An arginine on a helix, approached by both antibody chains, marks the site on this target, an HMA domain-containing protein from Pseudomonadota. Around it lie a histidine, a second arginine and another helical stretch bearing alanines and acidic residues.

Target sequence: MQRYKIEDMTCGHCASTVERAIRGVDPTAAIKVDLGTKEVSVETATNRAAIAEALDAAGYKSLPL

Starting antibody Fv: VH: EVQLVQSGAEVKKPGASVKVSCKASGYTSTSIFFHWVRQAPGQGLEWIGGILFGHSFKFYRRKFQGRVTMTADTSTSTVYMELSSLRSEDTAVYYCAREDDDIDYAIHYWGQGTLVTVSS VL: DVQVTQSPSSLSASVGDRVTITCRSSQSLSESYGDYSLSWYLHKPGKAPQLLIYEISKRASGVPDRFSGSGSGTDFTLTISSLQPEDFATYYCQQADGDTFTFGQGTKVEIK

Structure prediction before any mutation:
């Protein structure tokens, strides 16, 4: 389980874009978004660097938790 | 209202490349997905790929991976699709398409289409 | 890869008829996403496609209420309650799976 804080993830569309970025690297990832805490949890075999890079490509800076 | 205006028809030989442009009228905010969809004669709609406007995130259907490149120019509100190594099977009408600001995963806006003909 | 199959491939109908088109996905939408992401489009020769239904059952702006969508899991339906002259067209369902979109092969609705 990987967890990330994404301060710019402030709305439903933002959350949708974050999910699409992660699925771009791992289509099978289990993703849980919490807009209240601005956190995303990812069950994936993909390394953290690849996930963070995908989020950055979609315009979302992330902080690993 | 958003309008998508595409570049004109192209005639190409096999092995060439084509680049189709799609200009969005008015202001287009970043973080909106654009898509390219084609329809070959007598066939249905076929999704090619998408690009997140204003960002580097792109996603292509596997069968086009390595032959397609999608780009955007935020200063002109224009997206592009380039398809290389053209074959006769690539003869189709190519549509630019855009999702809505609030509706994810559905294509609300469509360009008029660009006919690309690949013939020997 | 997700496959999306429409049924029938074509049909003939008269103005006023109730028309039903089905879309079957090889993979359940609820297992892939938190929200359902199945859409329906109308396409006429020489024109751009037009969104009719999004999120399974929600009508796009300006779409008449004779168009309705329903379904769940892998089976989805577009219904035209009373076919009008302008409704003779080809209809496509579209599923999102991760970042990829998949269209059904289309259903041509022709005048009888």
């Amino acid at each position: 389980m990987q967890r990330y804080k994404i301060e710019d993830m402030t709305c439903g569309h933002c959350a949708s874009t974050v999910e699409r970025a992660i699925r771009g690297v791992d289509p099978t990832a289990a993703i849980k978004v919490d807009l209240g805490t601005k956190e995303v949890s990812v069950e994936t075999a993909t390394n953290r660097a690849a996930i963070a890079e995908a989020l950055d490509a979609a315009g979302y800076k992330s902080l690993p938790l | 209202e958003v309008q998508l205006v595409q570049s004109g028809a192209e005639v190409k030989k096999p092995g060439a490349s084509v680049k189709v442009s799609c200009k969005a009228s008015g202001y287009t905010s970043t973080s909106i997905f654009f898509h390219w969809v084609r329809q070959a004669p007598g066939q249905g709609l076929e999704w090619i790929g998408g690009i997140l406007f204003g960002h580097s995130f792109k996603f292509y259907r596997r069968k086009f991976q390595g032959r397609v490149t999608m780009t955007a120019d935020t200063s002109t509100s224009t997206v592009y699709m380039e398809l290389s190594s053209l074959r006769s099977e690539d003869t189709a009408v190519y549509y630019c398409a855009r999702e809505d600001d609030d509706i994810d995963y559905a294509i609300h806006y469509w360009g008029q289409g660009t006919l690309v003909t690949v013939s020997s | 890869d997700v496959q999306v199959t429409q049924s029938p491939s074509s049909l003939s109908a008269s103005v006023g008829d109730r028309v039903t088109i089905t879309c079957r996905s090889s993979q359940s939408l609820s297992e892939s996403y938190g929200d359902y992401s199945l859409s329906w489009y109308l396409h006429k020769p020489g024109k751009a496609p037009q969104l009719l239904i999004y999120e399974i059952s929600k009508r796009a702006s300006g779409v008449p209420d004779r168009f309705s969508g329903s379904g769940s899991g892998t089976d989805f339906t577009l219904t035209i309650s009373s076919l009008q002259p302008e409704d003779f067209a080809t209809y496509y369902c579209q599923q999102a799976d991760g970042d990829t979109f998949t269209f059904g092969q289309g259903t041509k609705v022709e005048i009888k």

All structures here are models, and every effect on binding is an estimate drawn from them that no experiment has checked. Antibody residues are marked HC (heavy chain) or LC (light chain) and numbered sequentially along each chain; unmarked residues belong to the target. Each mutant is compared with the baseline, the best design up to that point.

HC His55, in CDR-H2, rests against Ala58 and Gly59 at the end of a target helix. What does HC His55Asn do?

Prediction: The mutant scores far below the baseline. It cannot be placed reliably on the target, so its contacts are unknown. The histidine ring may cover these small residues in a way that an amide cannot.

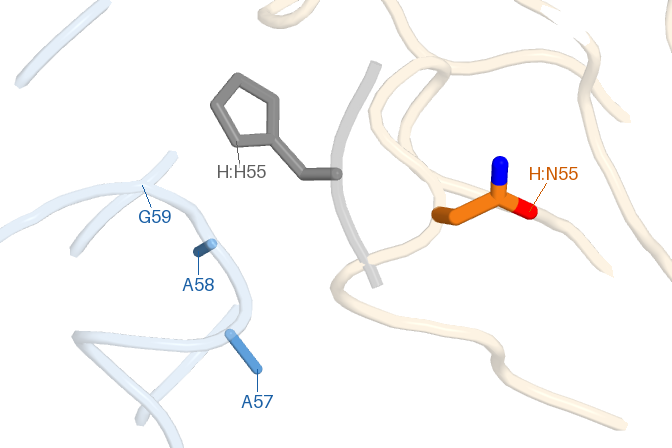
HC His55Asn is laid onto the earlier pose, with the old side chain gray, the new one orange, and target Ala57, Ala58 and Gly59 blue. Only one of the repeated predictions is pictured each time, with dashes for its possible hydrogen bonds; a bond that most other predictions lack is treated as absent in the text.

LC Asp99, in CDR-L3, lies against Arg20 and hydrogen-bonds to the backbone of Gly24. How does LC Asp99Leu fare?

Prediction: The edit is computed to be favorable and joins the baseline. Leucine gives up the hydrogen bond but contacts both Arg20 and Arg23, probably suiting the nonpolar stems of their side chains. Elsewhere, HC Leu52 reaches Thr17 and HC Asp104 gains a salt bridge to Arg20.

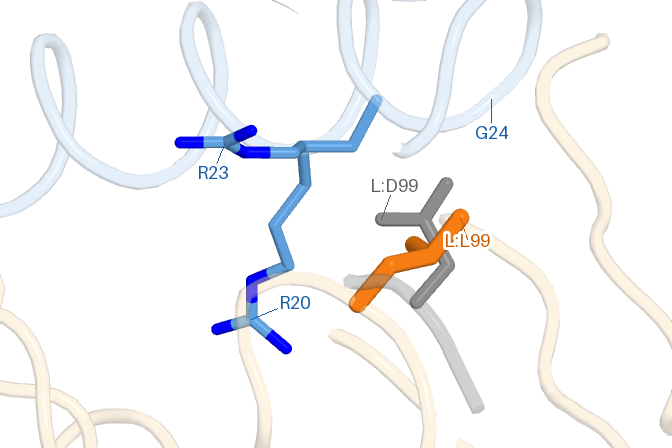
LC Asp99Leu is shown with target Arg20, Arg23 and Gly24.

HC Tyr105, in CDR-H3, touches Ser16 and Arg20. What follows from HC Tyr105Glu?

Prediction: It is predicted to be very damaging. Glutamate forms a salt bridge with Arg20, but contacts disappear between HC His55 and Gly59, HC Phe57 and Arg20, and HC Asp104 and His13. The ring seems to support the surrounding fit better than an added charge pair does.

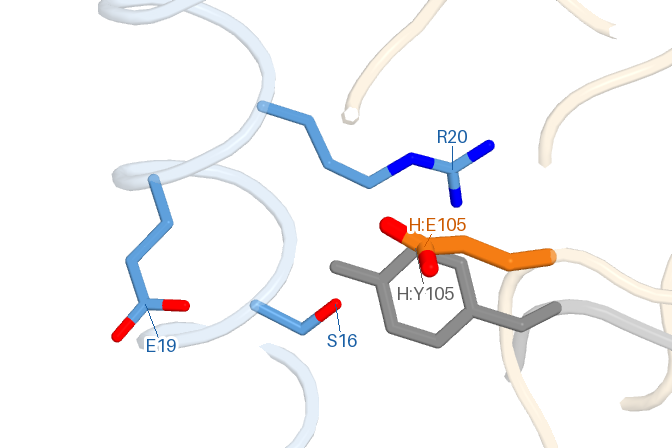
HC Tyr105Glu is shown with target Ser16, Glu19 and Arg20.

LC Leu99 now sits against Arg20 and Arg23. How does LC Leu99Asn compare?

Prediction: The mutant is inferior by the score, so leucine stays. Asparagine still touches Arg20 and hydrogen-bonds to its backbone, but loses Arg23, while HC Asp104 no longer nestles against His13. Nonpolar contact with both arginines appears to be worth more than a hydrogen bond.

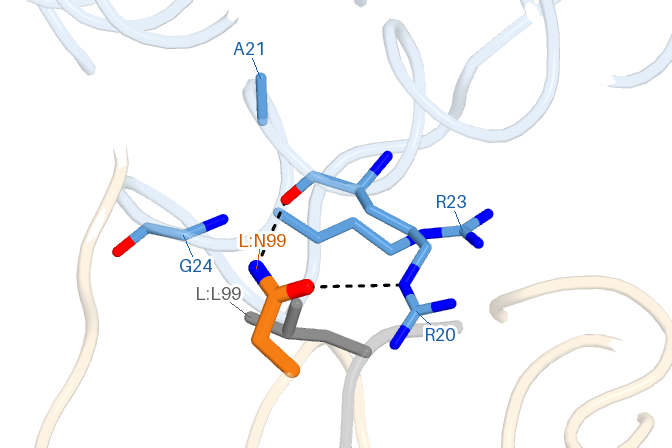
LC Leu99Asn appears beside target Arg20, Ala21, Arg23 and Gly24.

HC Phe57, in CDR-H2, spans Arg20, Ala21, Ala57 and Ala58, and its backbone hydrogen-bonds to that of Ala57. What is the effect of HC Phe57Glu?

Prediction: It is computed to be strongly unfavorable. Glutamate keeps the backbone bond and touches Ala57 and Ala58, but loses Arg20 and Ala21. Although LC Leu99 picks up Gly24, HC Leu52 leaves Thr17, and HC Asp104 loses its His13 packing and Arg20 salt bridge. This alanine-rich surface probably needs a broad nonpolar partner.

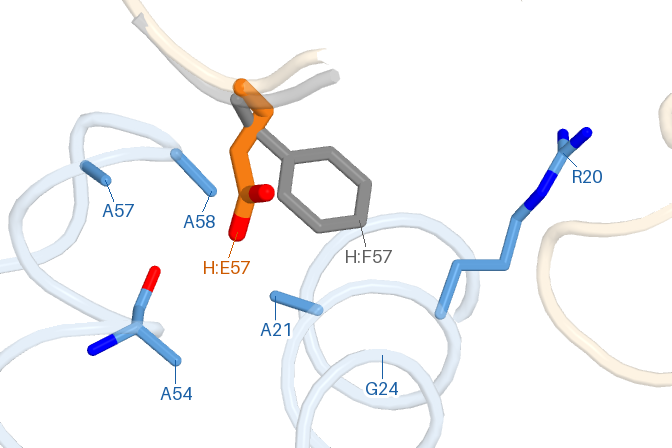
HC Phe57Glu is shown among target Arg20, Ala21, Gly24, Ala54, Ala57 and Ala58.

HC Ser56, also in CDR-H2, meets the target through a hydrogen bond between its backbone and that of Ala57. What happens with HC Ser56Arg?

Prediction: This mutant scores above the baseline and replaces it. Arginine preserves the backbone bond, leans on Ala57 and forms salt bridges with Glu53 and Asp56. The gain likely comes from a long, positive side chain reaching acids that serine leaves unpaired.

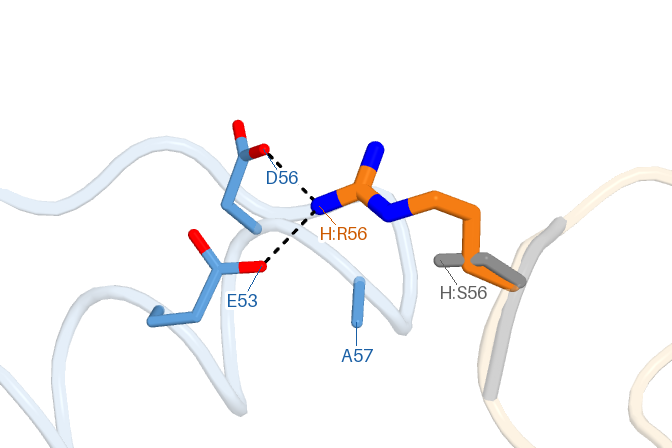
HC Ser56Arg is shown with target Glu53, Asp56 and Ala57.

HC Arg56 thus engages Glu53, Asp56 and Ala57. Where does HC Arg56Phe stand?

Prediction: It is far inferior by the score. Only the backbone bond to Ala57 remains, which suggests that bulk without positive charge does little beside the two acids.

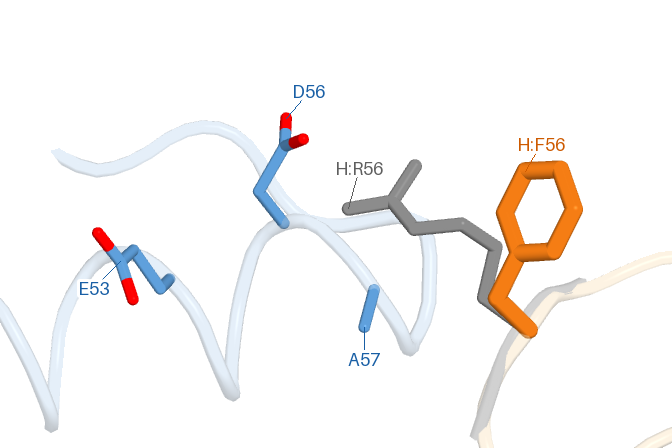
HC Arg56Phe appears beside target Glu53, Asp56 and Ala57.

Starting again from HC Arg56, with its salt bridges and backbone bond, what does HC Arg56Gly do?

Prediction: The edit is predicted to be highly damaging, and arginine is retained. Glycine only grazes Ala57, with neither the salt bridges nor the backbone bond. Besides removing the charge, it may loosen the loop.

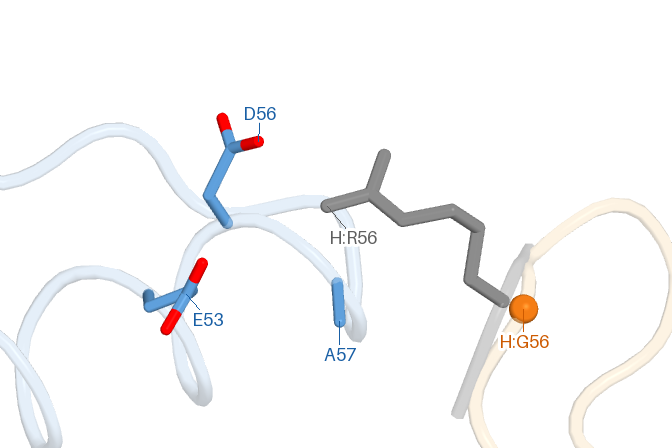
HC Arg56Gly is drawn with target Glu53, Asp56 and Ala57.

LC Gly98, in CDR-L3, makes only glancing contact with Arg20 and Arg23. How does LC Gly98Arg fare?

Prediction: It scores about level with the baseline and is not kept. The new arginine lies against Arg23, and HC Asp104 gains packing with Ser16. Repulsion between the neighboring positive charges may cancel the added contact.

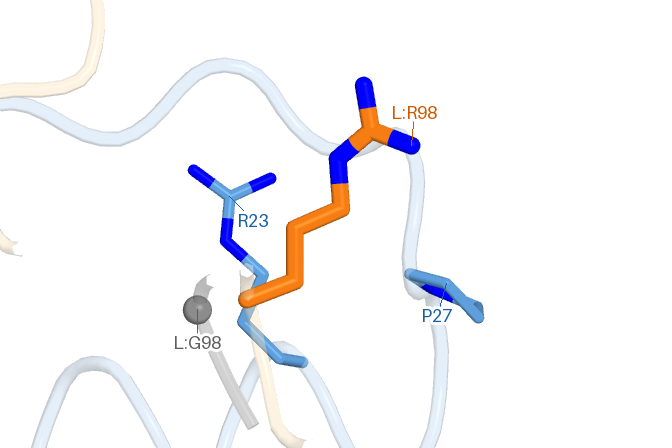
LC Gly98Arg is shown with target Arg23 and Pro27.

HC Phe33, in CDR-H1, presses against Thr17 and Arg20. What comes of HC Phe33Thr?

Prediction: The edit is predicted to be tolerated, with no clear gain, so phenylalanine stays. Threonine merely brushes Arg20. The ring's contacts appear dispensable, though the structure does not make clear why.

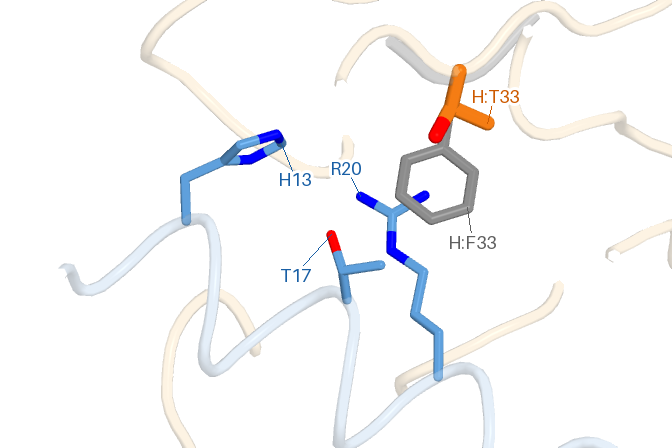
HC Phe33Thr appears with target His13, Thr17 and Arg20.

In the current baseline, LC Tyr33 of CDR-L1 touches the target's Ala15 and Val33. What does LC Tyr33Phe change?

Prediction: It is computed to be roughly neutral and is not carried forward. Phenylalanine lies against Arg23 instead, and HC Asp104 gains packing with Ser16. This position changes partners between models even as tyrosine, so the hydroxyl probably has no fixed role.

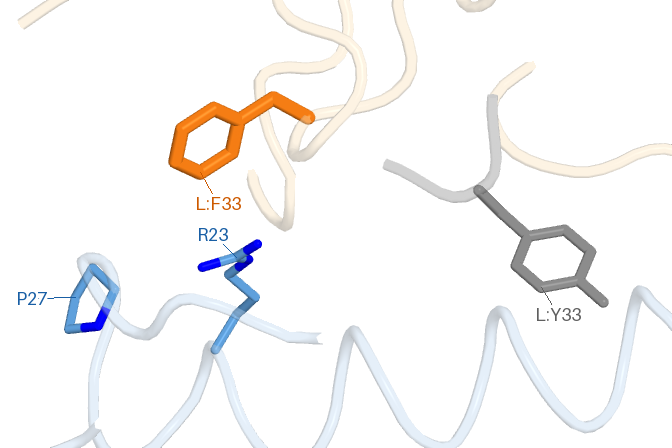
LC Tyr33Phe is shown near target Arg23 and Pro27, with the old binder laid onto the new pose.

HC Ile32, in CDR-H1, has no consistent contact with the target. How does HC Ile32Asn compare?

Prediction: The mutant is superior by the score and becomes the baseline. Asparagine makes no lasting contact either, so the interface does not explain the gain. An effect on the loop's shape or solvent exposure is possible.

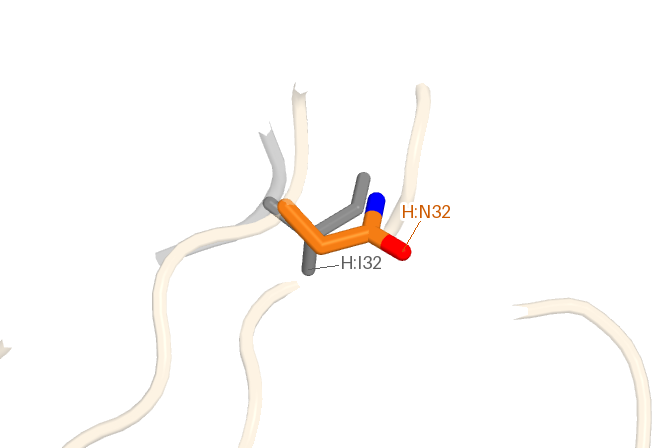
HC Ile32Asn is shown with no target residue near enough to draw.

HC Tyr105 rests on Arg20 in this baseline. What is the effect of HC Tyr105Phe?

Prediction: The two score about the same, and tyrosine stays. Phenylalanine keeps the contact with Arg20. Taken with the glutamate mutant, this suggests that the ring matters and the hydroxyl adds little.

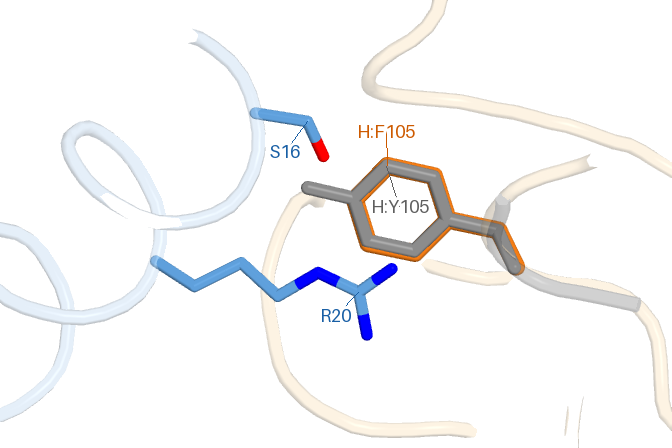
HC Tyr105Phe is drawn with target Ser16 and Arg20.

LC Leu99 still contacts Arg20 and Arg23. What happens when LC Leu99Asp restores the starting residue?

Prediction: The reversal scores below the baseline. Aspartate hardly reaches Arg20 and Gly24, and HC Asp104 loses its salt bridge to Arg20. As with asparagine, a short polar side chain seems a poorer match for the arginine stems than leucine.

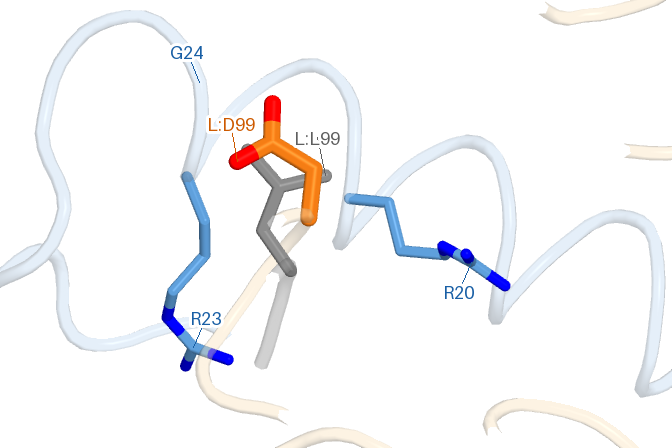
LC Leu99Asp appears beside target Arg20, Arg23 and Gly24.

HC Glu99, in CDR-H3, forms a salt bridge with Arg20. What does HC Glu99Arg do?

Prediction: It is computed to be strongly unfavorable, and modeling yields no dependable arrangement of the complex. The likely cause is that attraction to Arg20 turns into repulsion.

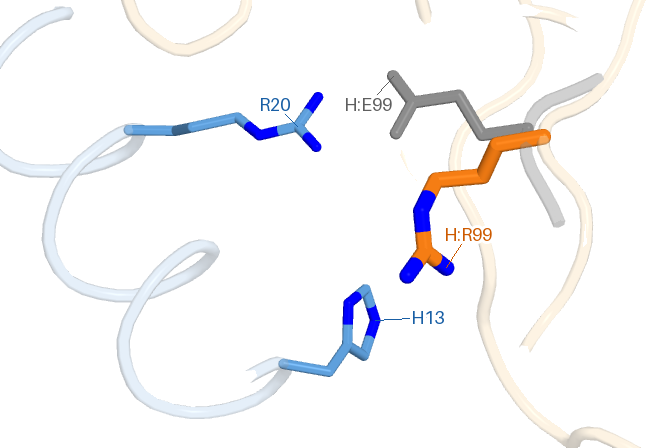
HC Glu99Arg is laid onto the earlier pose beside target His13 and Arg20.

The best design overall combines HC Ile32Asn/Ser56Arg with LC Asp99Leu. It scores far above the starting antibody, and its interface is predicted with confidence.

Final sequence: VH: EVQLVQSGAEVKKPGASVKVSCKASGYTSTSNFFHWVRQAPGQGLEWIGGILFGHRFKFYRRKFQGRVTMTADTSTSTVYMELSSLRSEDTAVYYCAREDDDIDYAIHYWGQGTLVTVSS VL: DVQVTQSPSSLSASVGDRVTITCRSSQSLSESYGDYSLSWYLHKPGKAPQLLIYEISKRASGVPDRFSGSGSGTDFTLTISSLQPEDFATYYCQQADGLTFTFGQGTKVEIK

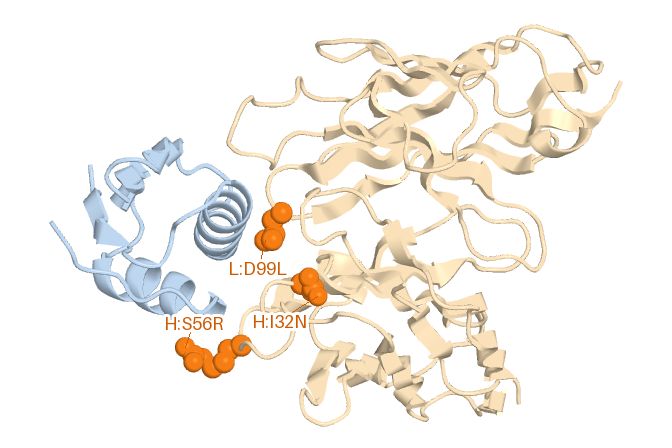
The whole final complex is shown with the target pale blue, the binder pale orange and the side chains that differ from the start as orange spheres.

The predictions favor a binder that surrounds Arg20 with both charge and nonpolar surface. HC Glu99 and HC Asp104 supply the salt bridges, while an aromatic ring at HC 105 and leucine at LC 99 supply packing, the leucine extending to Arg23. In CDR-H2, they favor histidine at HC 55 beside Ala58, arginine at HC 56 for Glu53 and Asp56, and phenylalanine at HC 57 over the alanines, with the backbone bonds to Ala57 intact. Asparagine is preferred to isoleucine at HC 32 for reasons that remain unclear, and HC 33, LC 33 and LC 98 each tolerate the one substitution tried.

They disfavor a positive charge at HC 99, asparagine at HC 55, phenylalanine or glycine at HC 56, and short polar residues at LC 99. They also disfavor glutamate in place of the ring at HC 57 or HC 105: a nearby target arginine is not, by itself, a reason to add an acid.